Client: My target is a MORN repeat variant from Actinomycetes, possibly a single domain of the protein, and my binder is an antibody Fv.

Target sequence: MRVNIEDTDEDYNGILHEGVPYTGEVVEIGREGNLISSYHYYSGVADGPYSEWYGKDRPYKQGTIKFGLLIGVNRQWHPNGQLAMEAEYDDMGRQLYRREWDENGVLTHEHVA

Starting design: VH: EVTLKESGPALVKPTQTLTLTCTFSGFSLLSSRVRVGWIRQPPGKALEWLANIGRNNKKDYNPSLKNRLTISKDTSKNQVVLTMTNMDPVDTATYYCARADIGRFDVWGQGTMVTVSS VL: DIQMTQSPSSLSASVGDRVTITCLASEDITGYLAWYQQKPGKAPKLLIYAAFNLDSGVPSRFSGSGSGTDYTLTISSLQPEDFATYYCQQGKSDVWTFGGGTKVEIK

This is the structural model for those sequences.
């Protein structure tokens, strides 16, 4: 099930749709009809895959959330499409490694836990 | 359709506090990325960024004006409020609010002229 | 904060000319650069974001290029409606900054 962010609200229980804590996908649509944001929720709490785009077919961020914590492999790209950051988190949200690259794909930072 | 409109006084006396309200529609500050910002432009001068506010109440201010600026939001009313203390004639400018998205201001209000004069 | 040096501050050109405006950032902004057009008495309008992406409805004669600290706005064939002041802006850091502007006058 998919709803637009504009049709949602928020309270202390998290994201609501039609007054109820929402389970499913919440999206943002750009002015050209393309997806620019997609987040998944379980009972109002961020849980599942997420993606964001700079514009049509231009990835910005991707990853997975488990009850508000980043898990698994999470990525971010530069505006030119080169991978800018990759980090992996364990199932408790602890960072296992993080790598960063410049606009030319040259590694500029690395940390391994 | 995304719109933003500035409202507030056209005339402020020196030392007074300016309060400006941005009323917007067609987008939500529950967004993971969309923010609202304030920009000013003195007559005949360049644009100057003032502040941005986002979903988790993240506030970023122009460092040269930080002690004079306060930005806040009311998500239920689709409003963002900017307060600037101790106004001076050099603060005479058109004040804009705008929607911010990933490093850019993609939709602007029409602006409101604020004159600071005794 | 990141300073944006825009050049030239003004220029005059004829309809049909190729116009180039330069923006230099004081540090690497990795493509987080926007260009705006402002006509007298009007609010600024976004032309280009992320250094080279045209905003919706912007004519294809406008283009952006550059990376790192050096960025350029090009108008391939200047039109009478392109009389305006142009601003660059970096959005890399939490503190956003504009260039000083370039006034384009049509001869």
């Amino acid at each position: 099930m998919r709803v637009n962010i504009e049709d949602t609200d928020e309270d202390y229980n998290g994201i609501l749709h039609e007054g109820v804590p929402y389970t499913g996908e919440v999206v943002e649509i750009g002015r050209e009809g393309n997806l620019i944001s997609s987040y998944h929720y379980y009972s109002g709490v961020a849980d599942g895959p997420y993606s964001e785009w700079y514009g049509k077919d231009r990835p910005y961020k991707q990853g997975t959330i488990k009850f508000g914590l980043l898990i698994g492999v999470n990525r971010q790209w530069h505006p030119n499409g080169q991978l800018a950051m990759e980090a992996e988190y364990d199932d408790m949200g602890r960072q296992l490694y993080r790598r960063e690259w410049d606009e030319n794909g040259v590694l500029t930072h690395e940390h391994v836990a | 359709e995304v719109t933003l409109k500035e409202s507030g006084p056209a005339l402020v006396k020196p030392t007074q506090t300016l309060t400006l309200t941005c009323t917007f529609s067609g987008f939500s500050l529950l967004s993971s990325r969309v923010r609202v910002g304030w920009i000013r432009q003195p007559p005949g001068k360049a644009l100057e960024w003032l502040a941005n506010i986002g979903r988790n109440n993240k506030k970023d201010y122009n460092p040269s004006l930080k002690n004079r600026l306060t930005i806040s939001k009311d998500t239920s009313k689709n409003q963002v409020v900017l307060t600037m203390t101790n106004m001076d004639p050099v603060d005479t400018a058109t004040y804009y609010c705008a929607r911010a998205d990933i490093g850019r201001f993609d939709v602007w209000g029409q602006g409101t002229m604020v004159t600071v004069s005794s | 904060d990141i300073q944006m040096t825009q050049s030239p501050s003004s220029l005059s050109a004829s309809v049909g000319d190729r116009v180039t405006i330069t923006c230099l950032a004081s540090e690497d902004i990795t493509g987080y650069l926007a260009w705006y057009q402002q006509k007298p008495g009007k609010a600024p309008k976004l032309l280009i974001y992320a250094a080279f992406n045209l905003d919706s409805g912007v004519p294809s004669r406008f283009s952006g290029s550059g990376s790192g600290t050096d960025y350029t706005l090009t108008i391939s064939s200047l039109q009478p409606e392109d009389f305006a002041t142009y601003y660059c802006q970096q959005g890399k850091s939490d503190v956003w900054t504009f260039g000083g502007g370039t006034k384009v006058e049509i001869k």

What does the site look like?

Consultant: Its strands present tyrosines, including Tyr39, Tyr41, Tyr54 and Tyr60, alongside Glu28, Glu52 and Arg58. Its loops add an acidic stretch from Ile5 to Glu10, plus Arg31, Pro79 and Glu103. I mark binder residues VH or VL and number each chain sequentially. The structures and binding effects are all a model's plausible estimates, and none is measured.

Client: Which direction does binding move with VL tyrosine 32 to arginine plus VL phenylalanine 52 to aspartate?

Consultant: Sharply downward, in the prediction. VL Tyr32 hydrogen-bonds to target Tyr54 and rests against Pro79, while VL Phe52 touches target Asn80. The variant cannot be placed reliably, so neither substitution can be singled out.

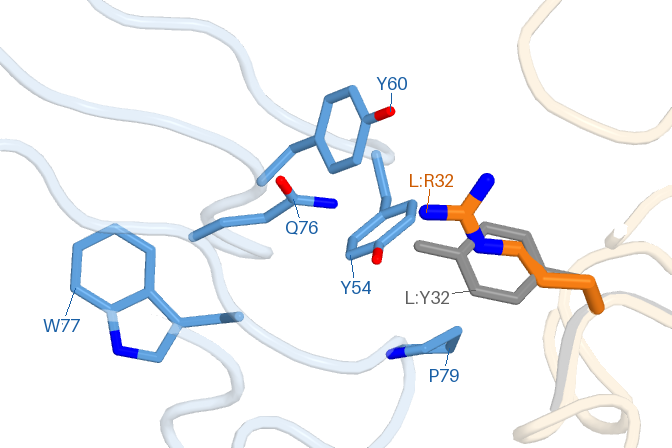
VL tyrosine 32 to arginine is overlaid on the starting pose near target Tyr54 and Pro79, with the old side chain gray, the new one orange and target residues blue. In every panel, a dashed line is a polar contact in that particular model; the discussion ignores those that don't recur across predictions.

Client: Choose one label for VH phenylalanine 27 to asparagine: beneficial, detrimental, or neutral.

Consultant: Detrimental, and predicted to be strongly so. VH Phe27 bonds to target Glu6 through its backbone, which asparagine could also do, yet no dependable pose emerges. The ring may support the shape of CDR-H1.

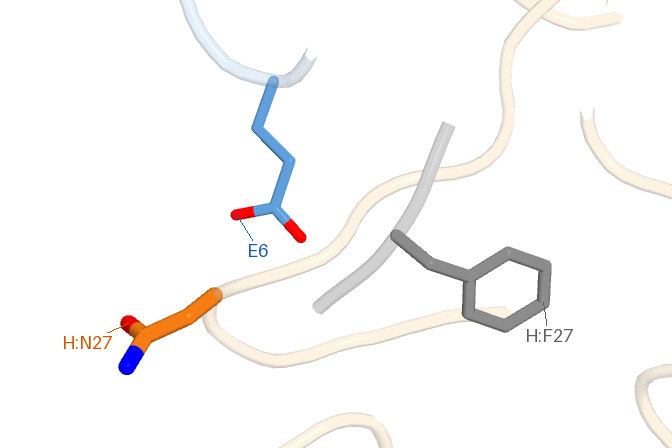
VH phenylalanine 27 to asparagine is overlaid on the starting pose beside target Glu6.

Client: Does the VH serine 28 to phenylalanine variant lose affinity for the target?

Consultant: Yes, predicted affinity is lost. VH Ser28 only grazes target Ile5 and Glu6. A bulky ring may fit poorly there, but its placement is uncertain.

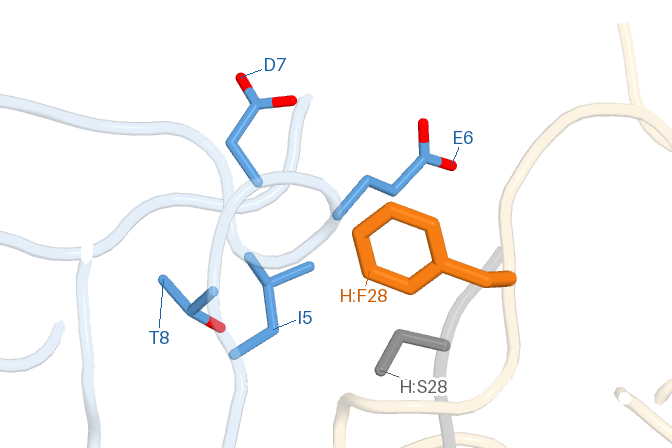
VH serine 28 to phenylalanine is overlaid on the starting pose near target Ile5 and Glu6.

Client: Can I order VH glycine 26 to histidine with VL threonine 30 to asparagine without worrying about losing binding?

Consultant: No, binding is expected to drop steeply. VH Gly26 brushes target Glu6, and VL Thr30 lies against target His78 and Glu103. Without a trustworthy pose, the contacts cannot say which substitution hurts.

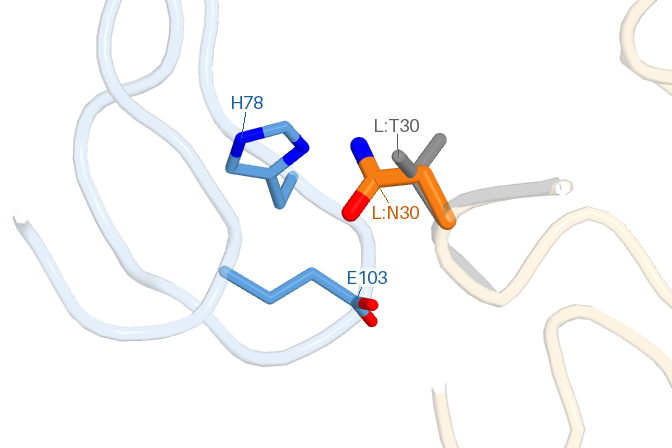
VL threonine 30 to asparagine is overlaid on the starting pose beside target His78 and Glu103.

Client: Gain, loss or no change from VH serine 32 to arginine?

Consultant: A large predicted gain. This CDR-H1 serine touches target Tyr39 and hydrogen-bonds to Glu52. Arginine keeps the Tyr39 contact and bonds to Tyr41 instead, while VH Arg104 gains a bond to the backbone of target Tyr54. Arginine's reach and positive charge probably suit this aromatic, acidic patch. This variant becomes the current lead.

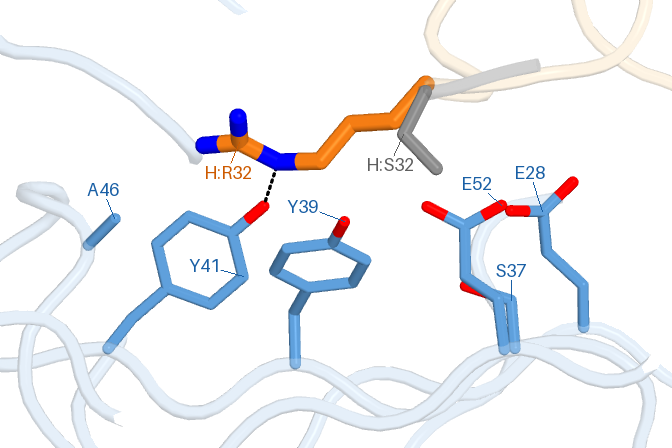
VH serine 32 to arginine is shown with target Tyr39, Tyr41 and Glu52.

Client: On that lead, does the VH glycine 26 to histidine variant hold on to the target more tightly?

Consultant: Seemingly not; its modelled grip loosens greatly. The glycine hardly meets target Glu6, yet histidine alone leaves no reliable pose. The start of CDR-H1 may need glycine's small size or backbone freedom.

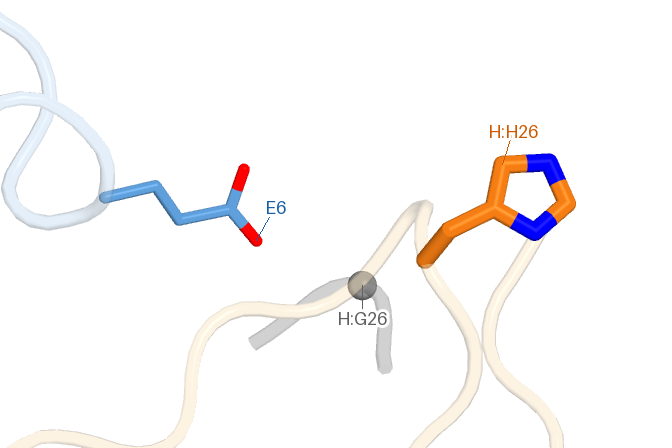
VH glycine 26 to histidine is overlaid on the lead's pose near target Glu6.

Client: Which way does binding move with VL tyrosine 32 to arginine plus VL aspartate 55 to asparagine?

Consultant: Far downward, by prediction. The pair removes a ring lying against target Tyr54 and Pro79 and a charge that forms a salt bridge with target Arg31. Either could matter, and the new contacts are unresolved.

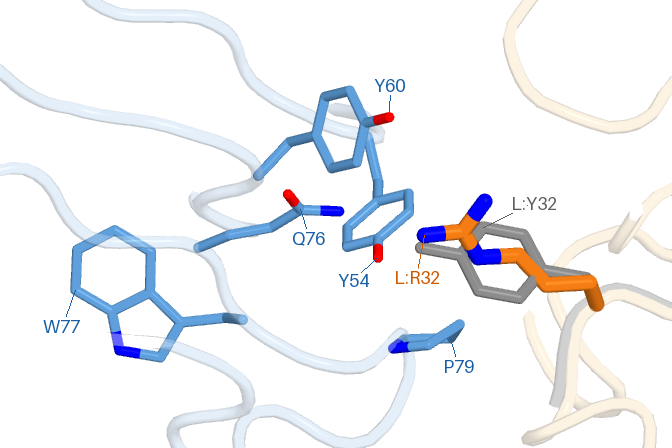
VL tyrosine 32 to arginine is overlaid on the lead's pose near target Tyr54, Tyr60 and Pro79.

Client: Is VL threonine 30 to serine with VL asparagine 53 to alanine beneficial, detrimental, or neutral?

Consultant: Beneficial, as modelled. VL Ser30 keeps contact with target Glu103 but eases off His78. VL Ala53 still touches target Arg58, without asparagine's hydrogen bond. Nearby, VL Tyr49 gains contact with target Tyr54 and VL Phe52 with target Arg58 and Pro79, while VL Ala50 slips off Pro79. CDR-L2 may settle better this way. Both substitutions enter the current lead.

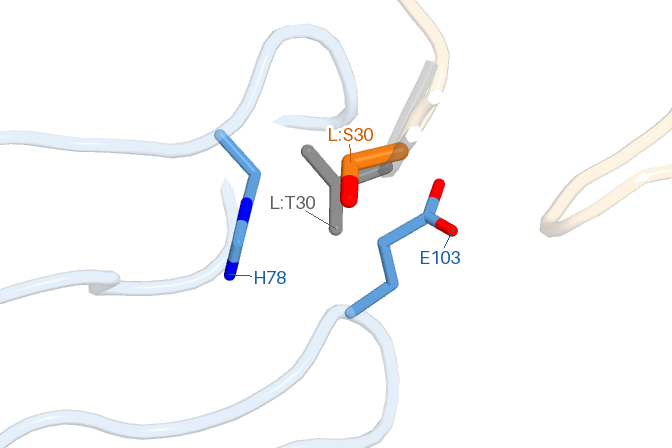
VL threonine 30 to serine is shown with target His78 and Glu103.

Client: Does changing VL serine 30 back to threonine lose affinity?

Consultant: No, predicted affinity is preserved. Threonine regains target His78 alongside Glu103 to no clear benefit, which suggests that VL Ala53 accounts for the preceding gain. The current lead keeps serine.

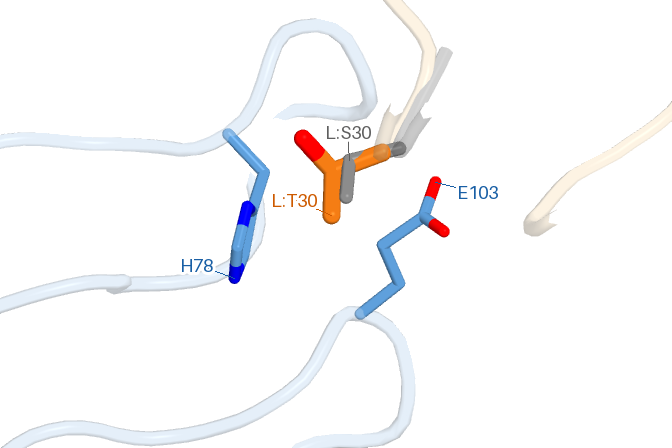
VL serine 30 to threonine is shown with target His78 and Glu103.

Client: Can I order VH arginine 32 to phenylalanine with VH arginine 33 to leucine without risking binding?

Consultant: No, computed binding drops heavily. VH Arg32 bonds to target Tyr41, while VH Arg33 forms a salt bridge with target Glu52 and bonds to the backbone of Ile36 and Trp53. Hydrophobic side chains cannot supply those interactions, which may explain why no convincing pose appears.

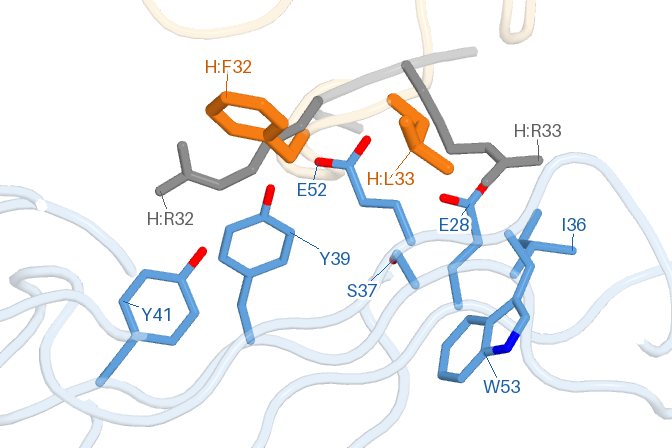
VH arginine 32 to phenylalanine and arginine 33 to leucine are shown with target Ile36, Tyr41, Glu52 and Trp53.

Client: Gain, loss or no change from VL tyrosine 32 to tryptophan?

Consultant: Essentially no predicted change. Tryptophan gives up the hydrogen bond to target Tyr54, but still lies against Tyr54 and Pro79 and also reaches Tyr60. Either aromatic ring seems to serve in this CDR-L1 position. The current lead keeps tyrosine.

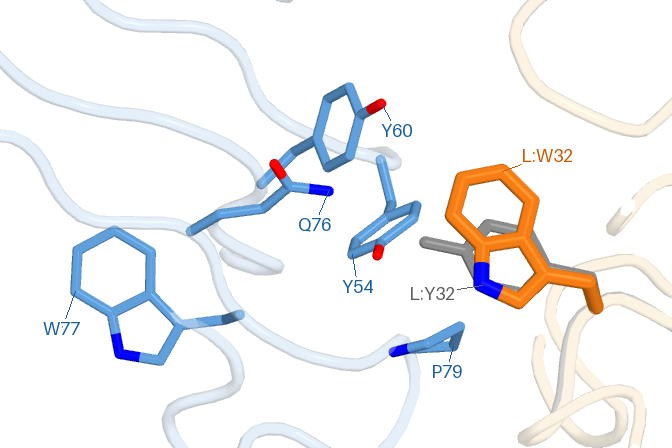
VL tyrosine 32 to tryptophan is shown with target Tyr54, Tyr60 and Pro79.

Client: Does the variant with VH arginine 32 to asparagine and VL serine 30 to histidine hold on more tightly?

Consultant: Seemingly not; its predicted grip loosens. VH Asn32 touches target Tyr39 but lacks the Tyr41 bond, while VL His30 meets target Glu103 as serine does. Losing arginine's reach is the likelier cause, though the pairing leaves that open.

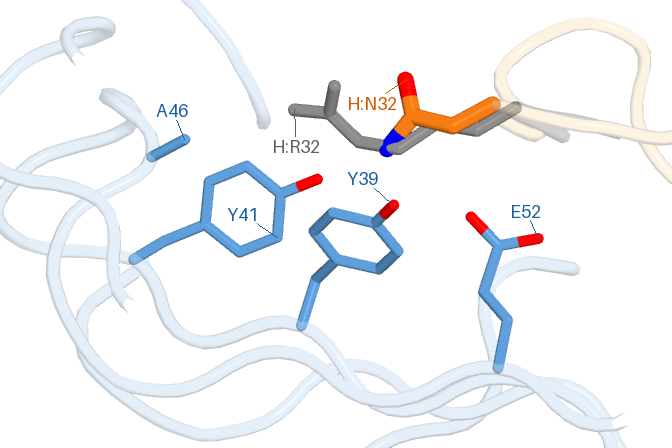
VH arginine 32 to asparagine is shown with target Tyr39 and Tyr41.

Client: Which direction does binding move with VH leucine 30 to valine plus VH aspartate 106 to asparagine?

Consultant: Steeply downward, in the model. The shorter VH Val30 keeps target Ile5 but loses Asp9 and Glu10. In CDR-H3, VH Asn106 retains its backbone bond to target Arg31 but loses the salt bridge. VH Val107 also leaves that arginine, and VL Phe52 leaves target Arg58. Both lost packing and lost charge may contribute.

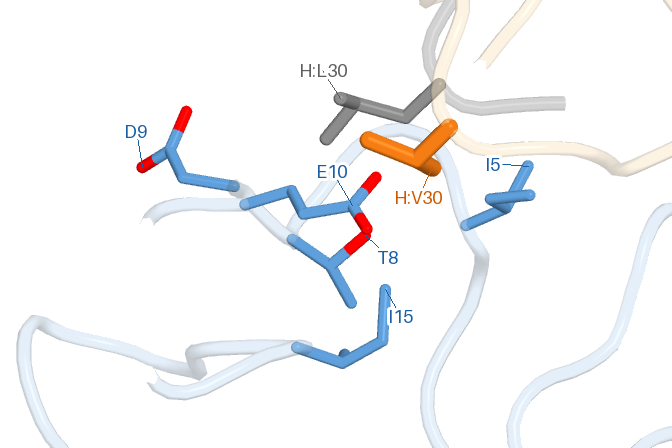
VH leucine 30 to valine is shown with target Ile5, Asp9 and Glu10.

Client: Choose one label for VL phenylalanine 52 to aspartate: beneficial, detrimental, or neutral.

Consultant: Beneficial, according to the prediction. The ring's contacts with target Arg58, Pro79 and Asn80 give way to a salt bridge with Arg58, so matching that charge appears worth more than covering it. This also points to VL Arg32 as the problem in the first variant, although the background differs. VL Asp52 joins the current lead.

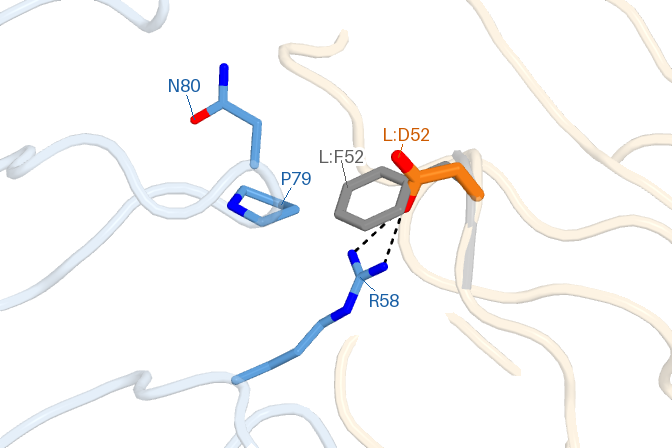
VL phenylalanine 52 to aspartate is shown with target Arg58, Pro79 and Asn80.

Client: Does the variant with VH glycine 26 to leucine and VL serine 30 to threonine lose affinity?

Consultant: Yes, modelled affinity is lost. VH Leu26 only skims target Glu6, as glycine does, but the bonds from VH Phe27 to target Glu6 and VH Arg32 to target Tyr41 disappear. VL Thr30 sits more snugly against target His78 and Glu103 and is neutral alone on the previous lead, so I suspect leucine disturbs CDR-H1.

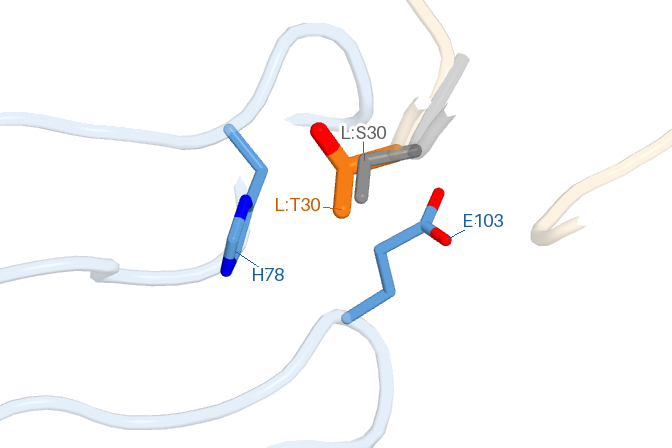
VL serine 30 to threonine is shown beside target His78 and Glu103.

Client: Can I order VH serine 31 to arginine with VL alanine 50 to glutamine without worrying about binding?

Consultant: No, binding is expected to fall a long way. VH Arg31 trades serine's hydrogen bond to target Glu28 for bonds to the backbone of Ile5 and Thr8. VL Gln50 presses on target Tyr54 and Pro79, where alanine makes little contact. Meanwhile, VH Phe27 loses its bond to target Glu6, and VH Leu30 loses target Ile5 and Asp9. The new contacts apparently cost more useful ones.

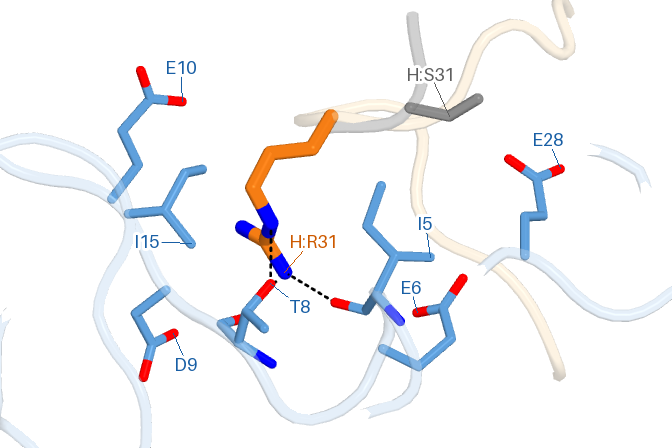
VH serine 31 to arginine is shown with target Ile5, Thr8 and Glu28.

Client: Gain, loss or no change from VH arginine 104 to alanine?

Consultant: A large predicted loss. This CDR-H3 arginine bonds to the backbone of target Tyr54, whereas alanine makes no lasting contact. VH Phe27 also loses target Glu6, and VL Tyr49 loses target Gly55, so the arginine may steady both chains on the site.

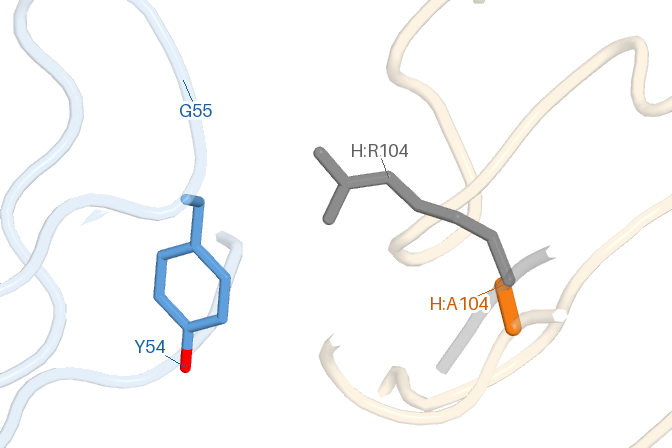
VH arginine 104 to alanine is shown with target Tyr54 and Gly55.

Client: Which design comes out best overall?

Consultant: The one carrying VH serine 32 to arginine, VL threonine 30 to serine, VL phenylalanine 52 to aspartate and VL asparagine 53 to alanine. It is predicted to bind far better than the start, with a confidently modelled interface.

Its sequence: VH: EVTLKESGPALVKPTQTLTLTCTFSGFSLLSRRVRVGWIRQPPGKALEWLANIGRNNKKDYNPSLKNRLTISKDTSKNQVVLTMTNMDPVDTATYYCARADIGRFDVWGQGTMVTVSS VL: DIQMTQSPSSLSASVGDRVTITCLASEDISGYLAWYQQKPGKAPKLLIYAADALDSGVPSRFSGSGSGTDYTLTISSLQPEDFATYYCQQGKSDVWTFGGGTKVEIK

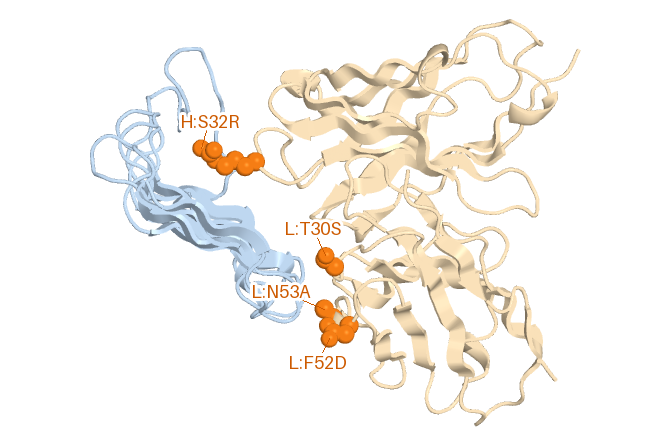
The whole complex is shown with the target pale blue, the binder pale orange and the side chains that differ from the start as orange spheres.

Client: So what does this target want from a binder?

Consultant: The predictions favor long, positive hydrogen-bond donors facing the target's strands: VH Arg32 for Tyr41, VH Arg33 for Glu52 and nearby backbone, and VH Arg104 for the Tyr54 backbone. They favor acidic side chains opposite the target's arginines, with VL Asp52 at Arg58 and, less certainly, VL Asp55 and VH Asp106 near Arg31.

Packing comes from VH Leu30 on the target's Ile5 loop, VH Ile102 on target Tyr54 and Tyr60, and tyrosine or tryptophan at VL 32 on target Tyr54 and Pro79. Small residues are preferred at VH 26 and 28, and probably at VL 53, while VL 30 accepts serine or threonine.

The predictions argue against replacing VH Gly26 or VH Phe27, shortening those VH arginines, or adding contacts that dislodge CDR-H1 from the target's acidic loop.